Client: What surface does the binder cover on this target, a phosphoesterase from Lachnospiraceae?

The target sequence is MKILVISDTHGRHGNFDKMLEREGQPDMLIHLGDVEEGEDYIRAVMECPVYMVAGNNDFWSDLPREAEVRIAGQKVMLTHGHAYYVSMGTERLALAASAGGAQAVFYGHTHRPIVEWNSGILVANPGSLSYPRQSDRRPSYIVIEAEKDGMLRPEIRYL

The starting binder, a 65-residue minibinder, is DRRYRRFEAALDDLIANEPKPPAGGQFRSGPAYERWEHRYQYWQRRVQRMEEAIEERYEKMRRAQ

Consultant: It covers an acidic stretch of the target, including E36, E37 and D40, and an exposed helical patch formed by Y41, A44 and V45. On one flank is a loop carrying W60, S61 and D62, and on another are G11 and H13. The binder's first helix lies mainly against the helical patch, while its second runs from the W60 loop across the acidic stretch to H13. Every structure here, and every gain, loss or lack of change, is a computational estimate rather than a measurement.

Client: With the starting design as the current lead, what does R35I/Y42R/R49Y do?

Consultant: Predicted affinity falls sharply. All three positions are on the second helix. In the lead, R35 rests against the target's W60, Y42 hydrogen-bonds to the E36 backbone and packs against E36, W60 and S61, and R49 reaches E37 and the G11 backbone. The mutant has no reliable placement, so its new contacts are unknown and no single substitution can be blamed.

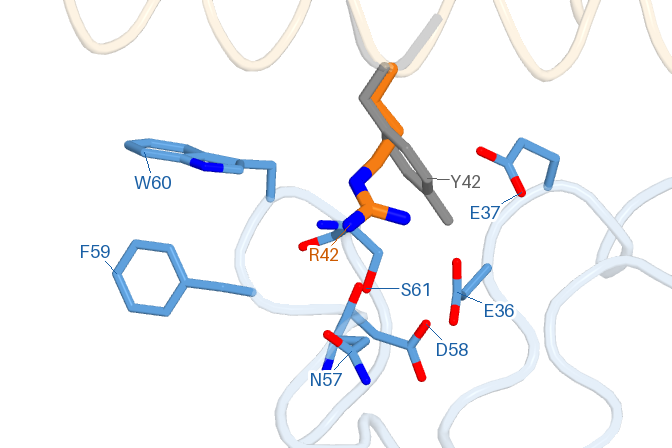
Y42R overlaid on the lead's pose near target E36, E37 and W60, with the old side chain gray, the new one orange and target residues blue. Only one of the repeated predictions is pictured each time, with dashes for its possible hydrogen bonds; only those that persist from model to model count as bonds in the text.

Client: How about F7Y/Y42H/R49A?

Consultant: This mutant is predicted to bind much more weakly, with no dependable pose. F7, on the first helix, normally sits against the target's Y41, A44 and V45, and tyrosine adds a polar hydroxyl there. Histidine is shorter than Y42, and alanine cannot reach as R49 does. Any of these could contribute.

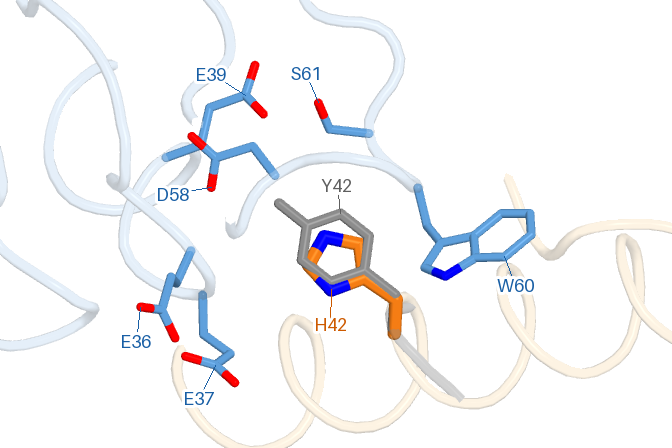
Y42H overlaid on the lead's pose near target E36, W60 and S61.

Client: And R3L/Y42D?

Consultant: The predicted effect is strongly negative, and the binder's position becomes uncertain. R3, on the first helix, only grazes the target's V45. Y42D replaces a well-packed ring with a negative charge near the target's E36 and E37, making it the likelier cause, though it is not tested alone.

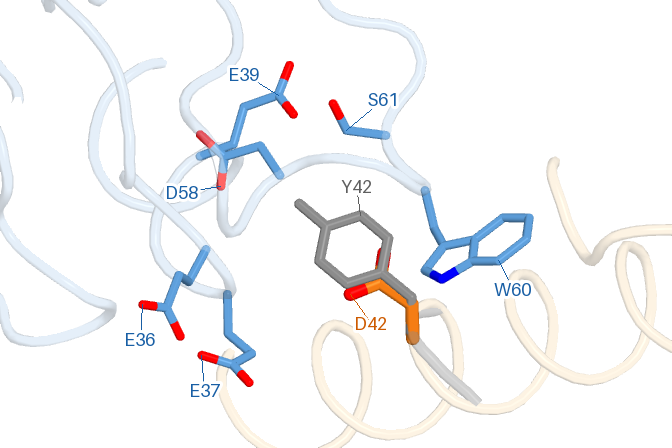
Y42D overlaid on the lead's pose near target E36, E37 and W60.

Client: What happens with L14I/R45F/A53Q?

Consultant: Predicted affinity drops steeply. In the lead, L14 on the first helix touches the target's D40, while on the second, R45 forms a salt bridge with E37 and A53 sits against Y41. Phenylalanine cannot make that bridge, glutamine needs more room than alanine, and isoleucine branches closer to the backbone than leucine. With no trustworthy pose, these possibilities stay unresolved.

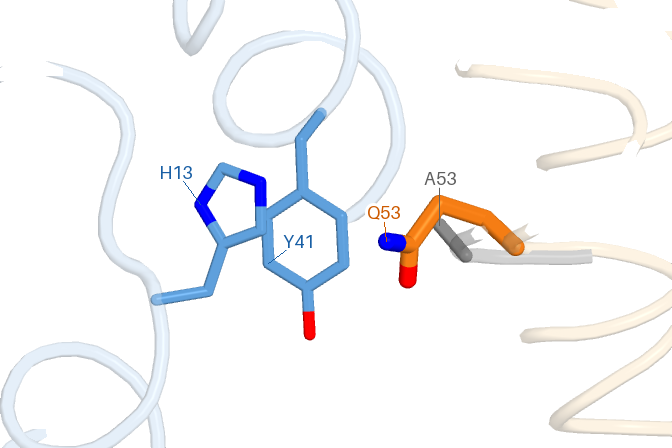
A53Q beside target H13 and Y41.

Client: What about F7W alone?

Consultant: It is predicted to bind far more weakly, and no convincing complex emerges. Here the loss belongs to one substitution. Tryptophan is aromatic too, but larger, so I infer that the patch formed by the target's Y41, A44 and V45 suits the size and shape of phenylalanine.

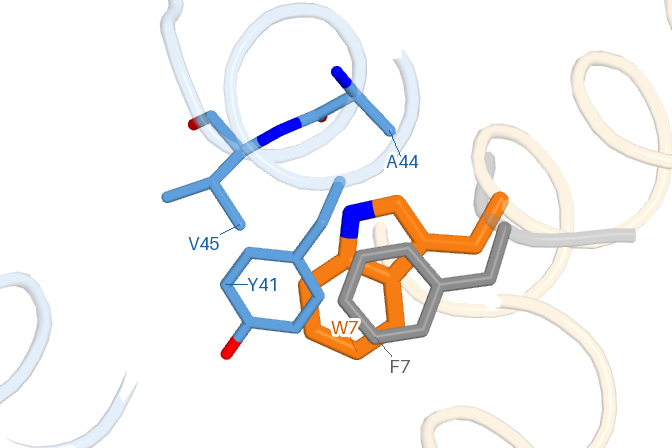
F7W overlaid on the lead's pose near target Y41, A44 and V45.

Client: How does A10E/R39N fare?

Consultant: The predicted effect is large and negative, leaving the pose unsettled. A10, on the first helix, just brushes the target's A44. R39, on the second, packs against W60, hydrogen-bonds to its backbone and forms a salt bridge with D62. Asparagine lacks that reach and charge, while glutamate adds negative charge facing an acidic surface. Either may be costly.

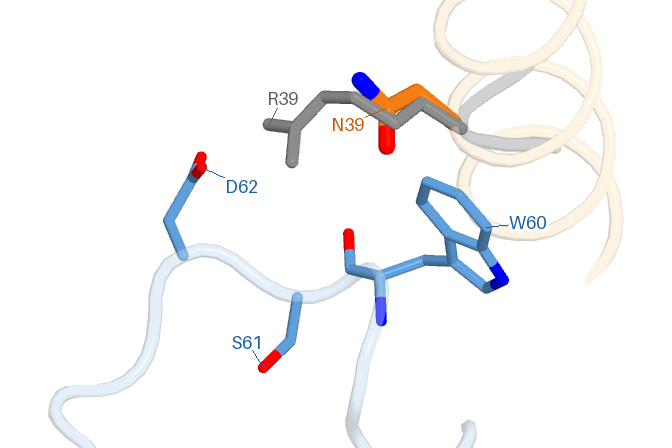
R39N overlaid on the lead's pose near target W60, S61 and D62.

Client: What comes of R39Q/R45E?

Consultant: Predicted affinity falls a long way, with no clear docking position. The lead's arginines pair with the target's D62 and E37, respectively. Glutamine removes one charge and glutamate reverses the other, so lost attraction and added repulsion are plausible explanations.

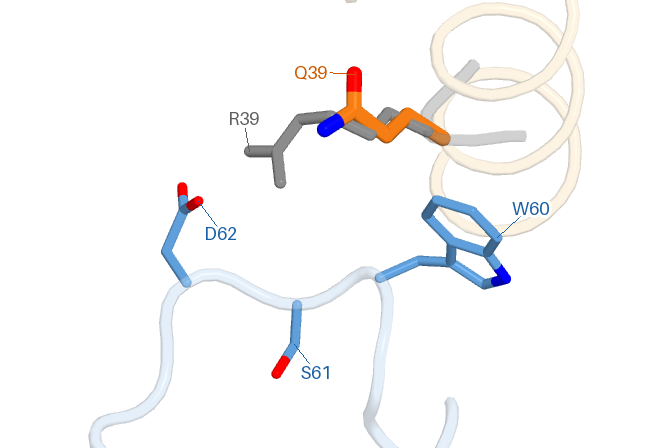
R39Q beside target W60, S61 and D62.

Client: And F7V/R39N/Y42K?

Consultant: The mutant is predicted to bind much more weakly and cannot be placed with confidence. Valine offers less surface than F7 to the helical patch, and asparagine gives up the charge facing the target's D62. Lysine might suit the nearby acids, but it lacks the flat ring that Y42 lays against W60. Their separate costs are unknown.

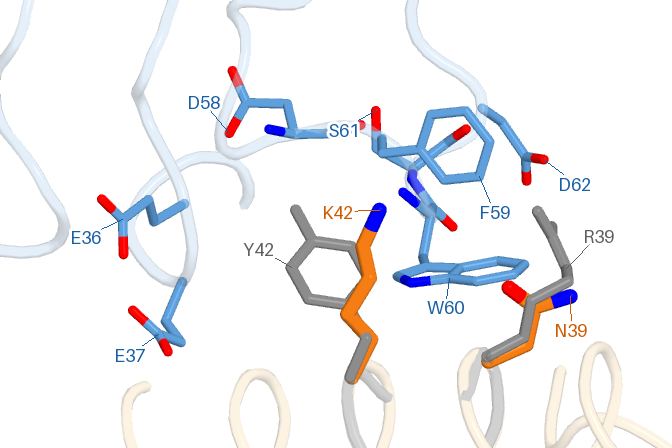
Y42K and R39N overlaid on the lead's pose near target E36, W60 and D62.

Client: What does A10F/R35F/R45Y do?

Consultant: Its predicted effect is heavily negative, and no reliable pose remains. A ring at position 10 may crowd the target's A44, and tyrosine cannot keep the R45 salt bridge to E37. Phenylalanine could in principle replace R35 against W60, but nothing here shows that it does.

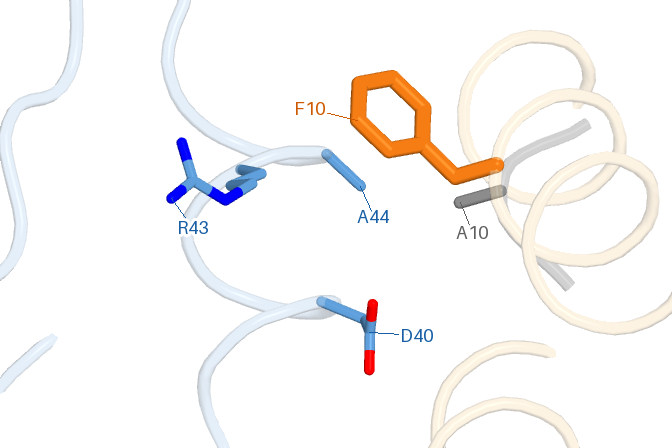
A10F beside target D40, R43 and A44.

Client: How about A10R/R45K?

Consultant: Predicted affinity is far lower, and the placement is again doubtful. Lysine keeps the charge that R45 presents to the target's E37, though with a different reach and hydrogen-bonding geometry. Arginine is much bulkier than A10 beside A44. Crowding would fit all the replacements of A10, but each comes with other substitutions.

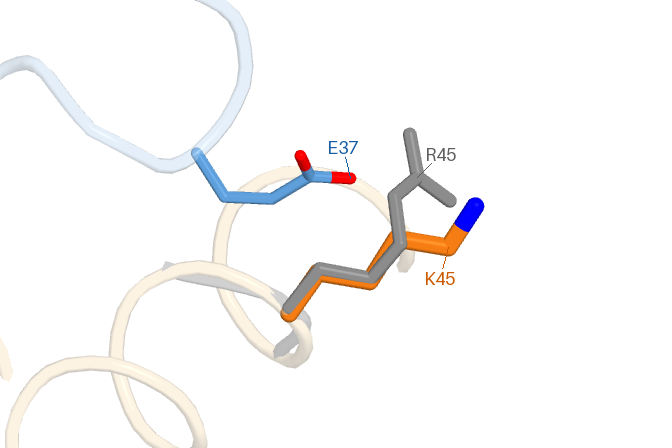
R45K overlaid on the lead's pose near target E37.

Client: What about R35Q/Y42F/R46M?

Consultant: This one is predicted to bind far more weakly, without a credible pose. Phenylalanine keeps the ring of Y42 but lacks its hydroxyl, the likely partner of the target's E36 backbone. Methionine cannot form the salt bridge that R46, also on the second helix, makes with D40. Glutamine offers W60 less surface than R35. Keeping the ring is not enough in this combination.

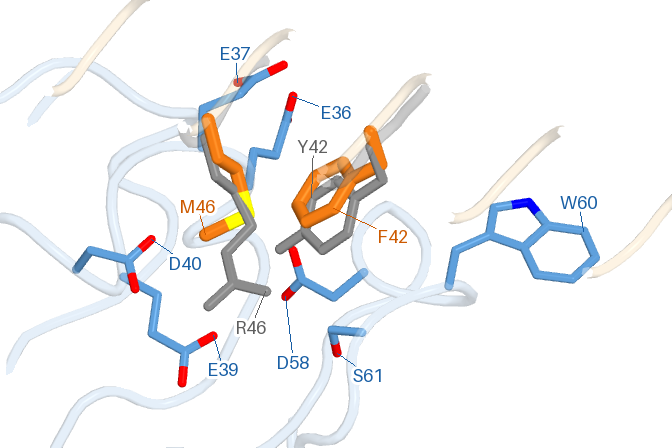
Y42F and R46M overlaid on the lead's pose near target E36, D40 and W60.

Client: And R6K/F7Q/R45Q?

Consultant: The predicted effect is sharply negative, and the new contacts cannot be established. In the lead, R6 on the first helix hydrogen-bonds to the target's backbone at A44 and M46, which lysine may not reproduce. The glutamines put a polar group on the helical patch and remove the charge facing E37. Given F7W, position 7 is a reasonable suspect.

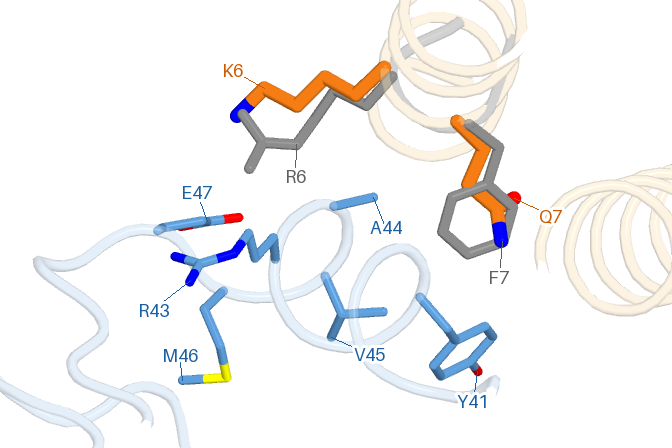
R6K and F7Q overlaid on the lead's pose near target Y41, A44, V45 and M46.

Client: What happens with R39Q/A53M?

Consultant: Predicted affinity falls markedly, and the binder finds no well-defined position. Glutamine again forfeits the salt bridge to the target's D62, while methionine may be too long for the space A53 occupies against Y41. The two effects cannot be separated.

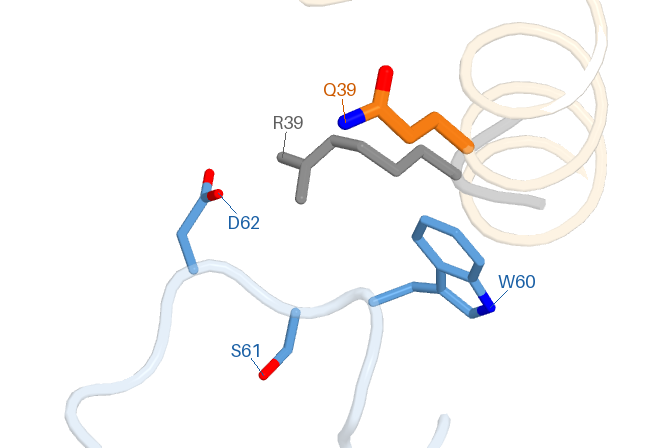
R39Q beside the target loop residues W60, S61 and D62.

Client: How does F7D/R35N fare?

Consultant: It is predicted to bind more weakly, though the loss is smaller than for the earlier mutants. The binder adopts a different pose, in which neither D7 nor N35 touches the target consistently. The old packing on the helical patch and W60 is lost at these positions, as might be expected of short polar side chains. The starting design remains the current lead.

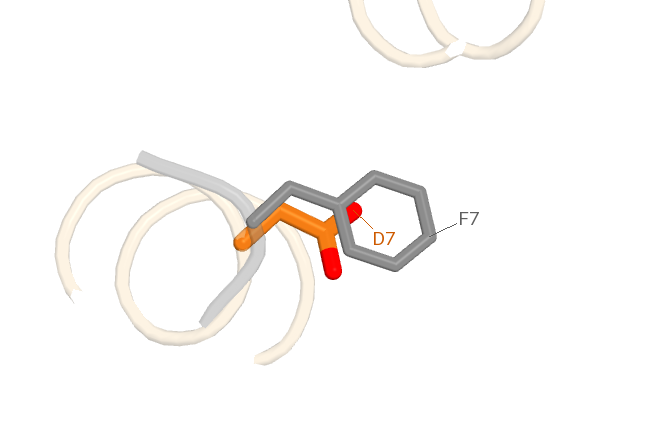
F7D with the old binder overlaid on the new pose, and no target residue near enough to draw.

Client: What does D12A/R39K/E55A do?

Consultant: Predicted affinity rises, and this mutant becomes the current lead. K39 keeps the salt bridge to the target's D62 and the hydrogen bond to the W60 backbone, although it loses arginine's packing on W60. Positions 12 and 55, on the first and second helices, make no lasting target contact before or after. Elsewhere, the binder's R2 gains a salt bridge to the target's E47. Removing two acids may help against an acidic surface, but the credit cannot be divided.

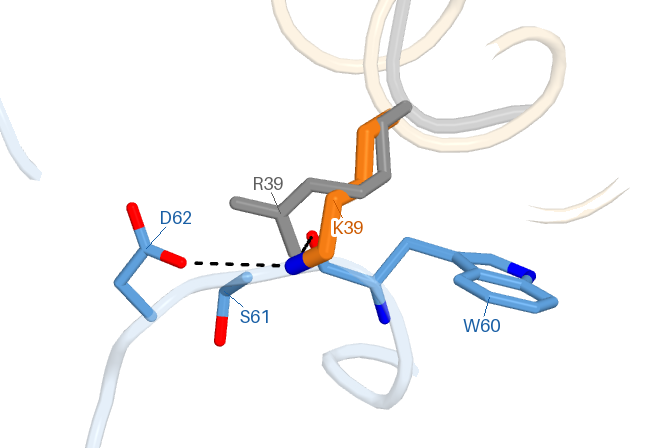
R39K beside target W60, S61 and D62.

Client: Starting from that lead, what about M50H?

Consultant: The predicted effect is strongly negative, so the lead is unchanged. M50, on the second helix, packs against the target's D40 and Y41, whereas the histidine mutant has no dependable pose. A rigid, polar ring probably cannot fill that space as flexible, nonpolar methionine does.

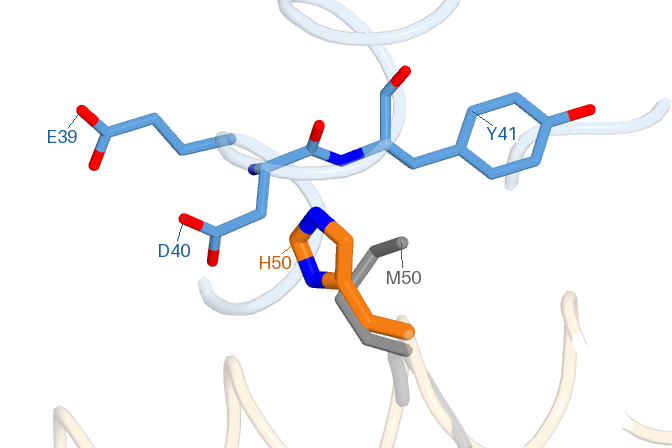
M50H overlaid on the lead's pose near target E39, D40 and Y41.

Client: And R49M?

Consultant: This mutant is predicted to bind more tightly and takes over as the current lead. Methionine loses arginine's hydrogen bond to the target's G11 backbone, but keeps the packing on G11 and E37 and adds G38. Glycines leave the backbone exposed, and a flexible nonpolar chain may settle against it better. The earlier tyrosine and alanine could be too bulky and too short, though neither is tested alone.

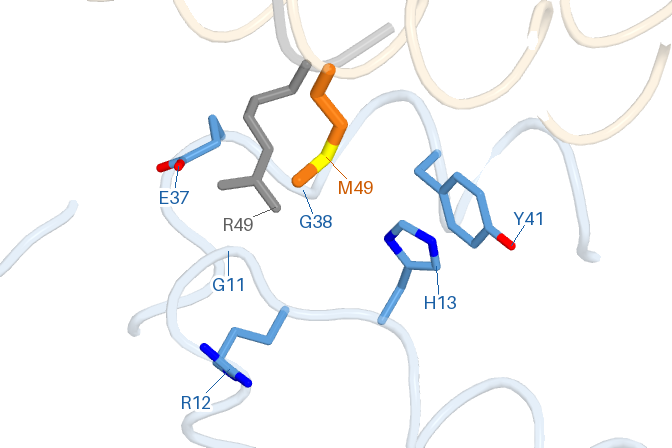
R49M beside target G11, H13, E37 and G38.

Client: What does R6M/E8R do on top of that?

Consultant: The predicted effect is positive, and both substitutions are kept. M6 trades the hydrogen bonds to the target's A44 and M46 backbone for packing on A44. Position 8, also on the first helix, has no persistent target contact either way, but its charge reversal may suit the acidic target. The binder's R2 and R3 also gain packing on E47 and V45, respectively. Neither substitution can take sole credit.

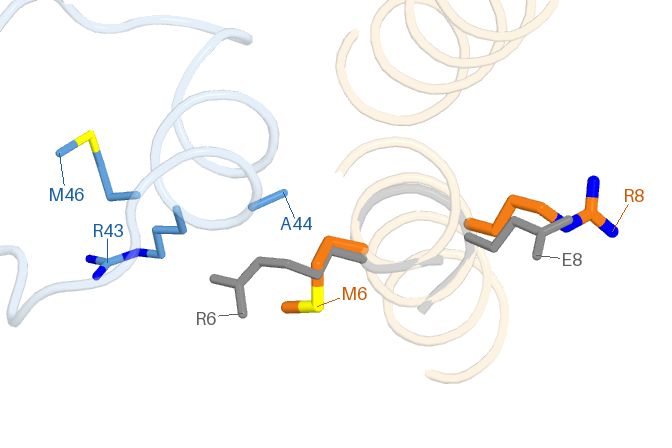
R6M and E8R, with target R43, A44 and M46.

Client: Which design is best overall?

Consultant: The one carrying R6M/E8R/D12A/R39K/R49M/E55A. It is predicted to bind much more tightly than the starting design, and its interface is modelled with confidence.

Its sequence is DRRYRMFRAALADLIANEPKPPAGGQFRSGPAYERWEHKYQYWQRRVQMMEEAIAERYEKMRRAQ

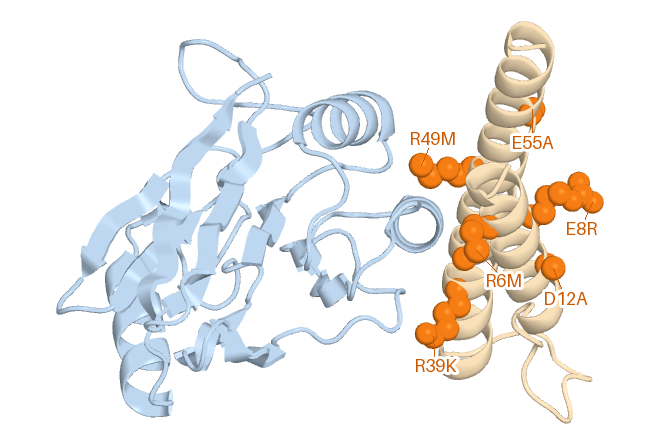
The final complex, with the target pale blue, the binder pale orange and side chains that differ from the start shown as orange spheres.

Client: So what does this target want from a binder?

Consultant: The predictions favor nonpolar packing around the target's helical patch. That means phenylalanine at binder position 7 against Y41, A44 and V45, methionine at 50 against D40 and Y41, and methionine at 49, which in the final model meets H13, E37, G38 and Y41. M6, L14 and A53 complete that surface.

They also favor positive side chains facing the target's acids: R2 with E47, R3 with D17, K39 with D62 and R46 with D40. Binder Y42 links the E36 backbone to the W60 loop, while R35 and H38 rest on W60. Fewer acids on the binder may help even away from the interface.

The clearest substitutions to avoid are F7W and M50H, each of which alone causes a large predicted loss. With less certainty, since the evidence comes from combinations, the predictions discourage replacing Y42, removing the charge at 39, or enlarging A10 or A53. Replacing R45 also warrants caution, although its salt bridge is absent from the final model.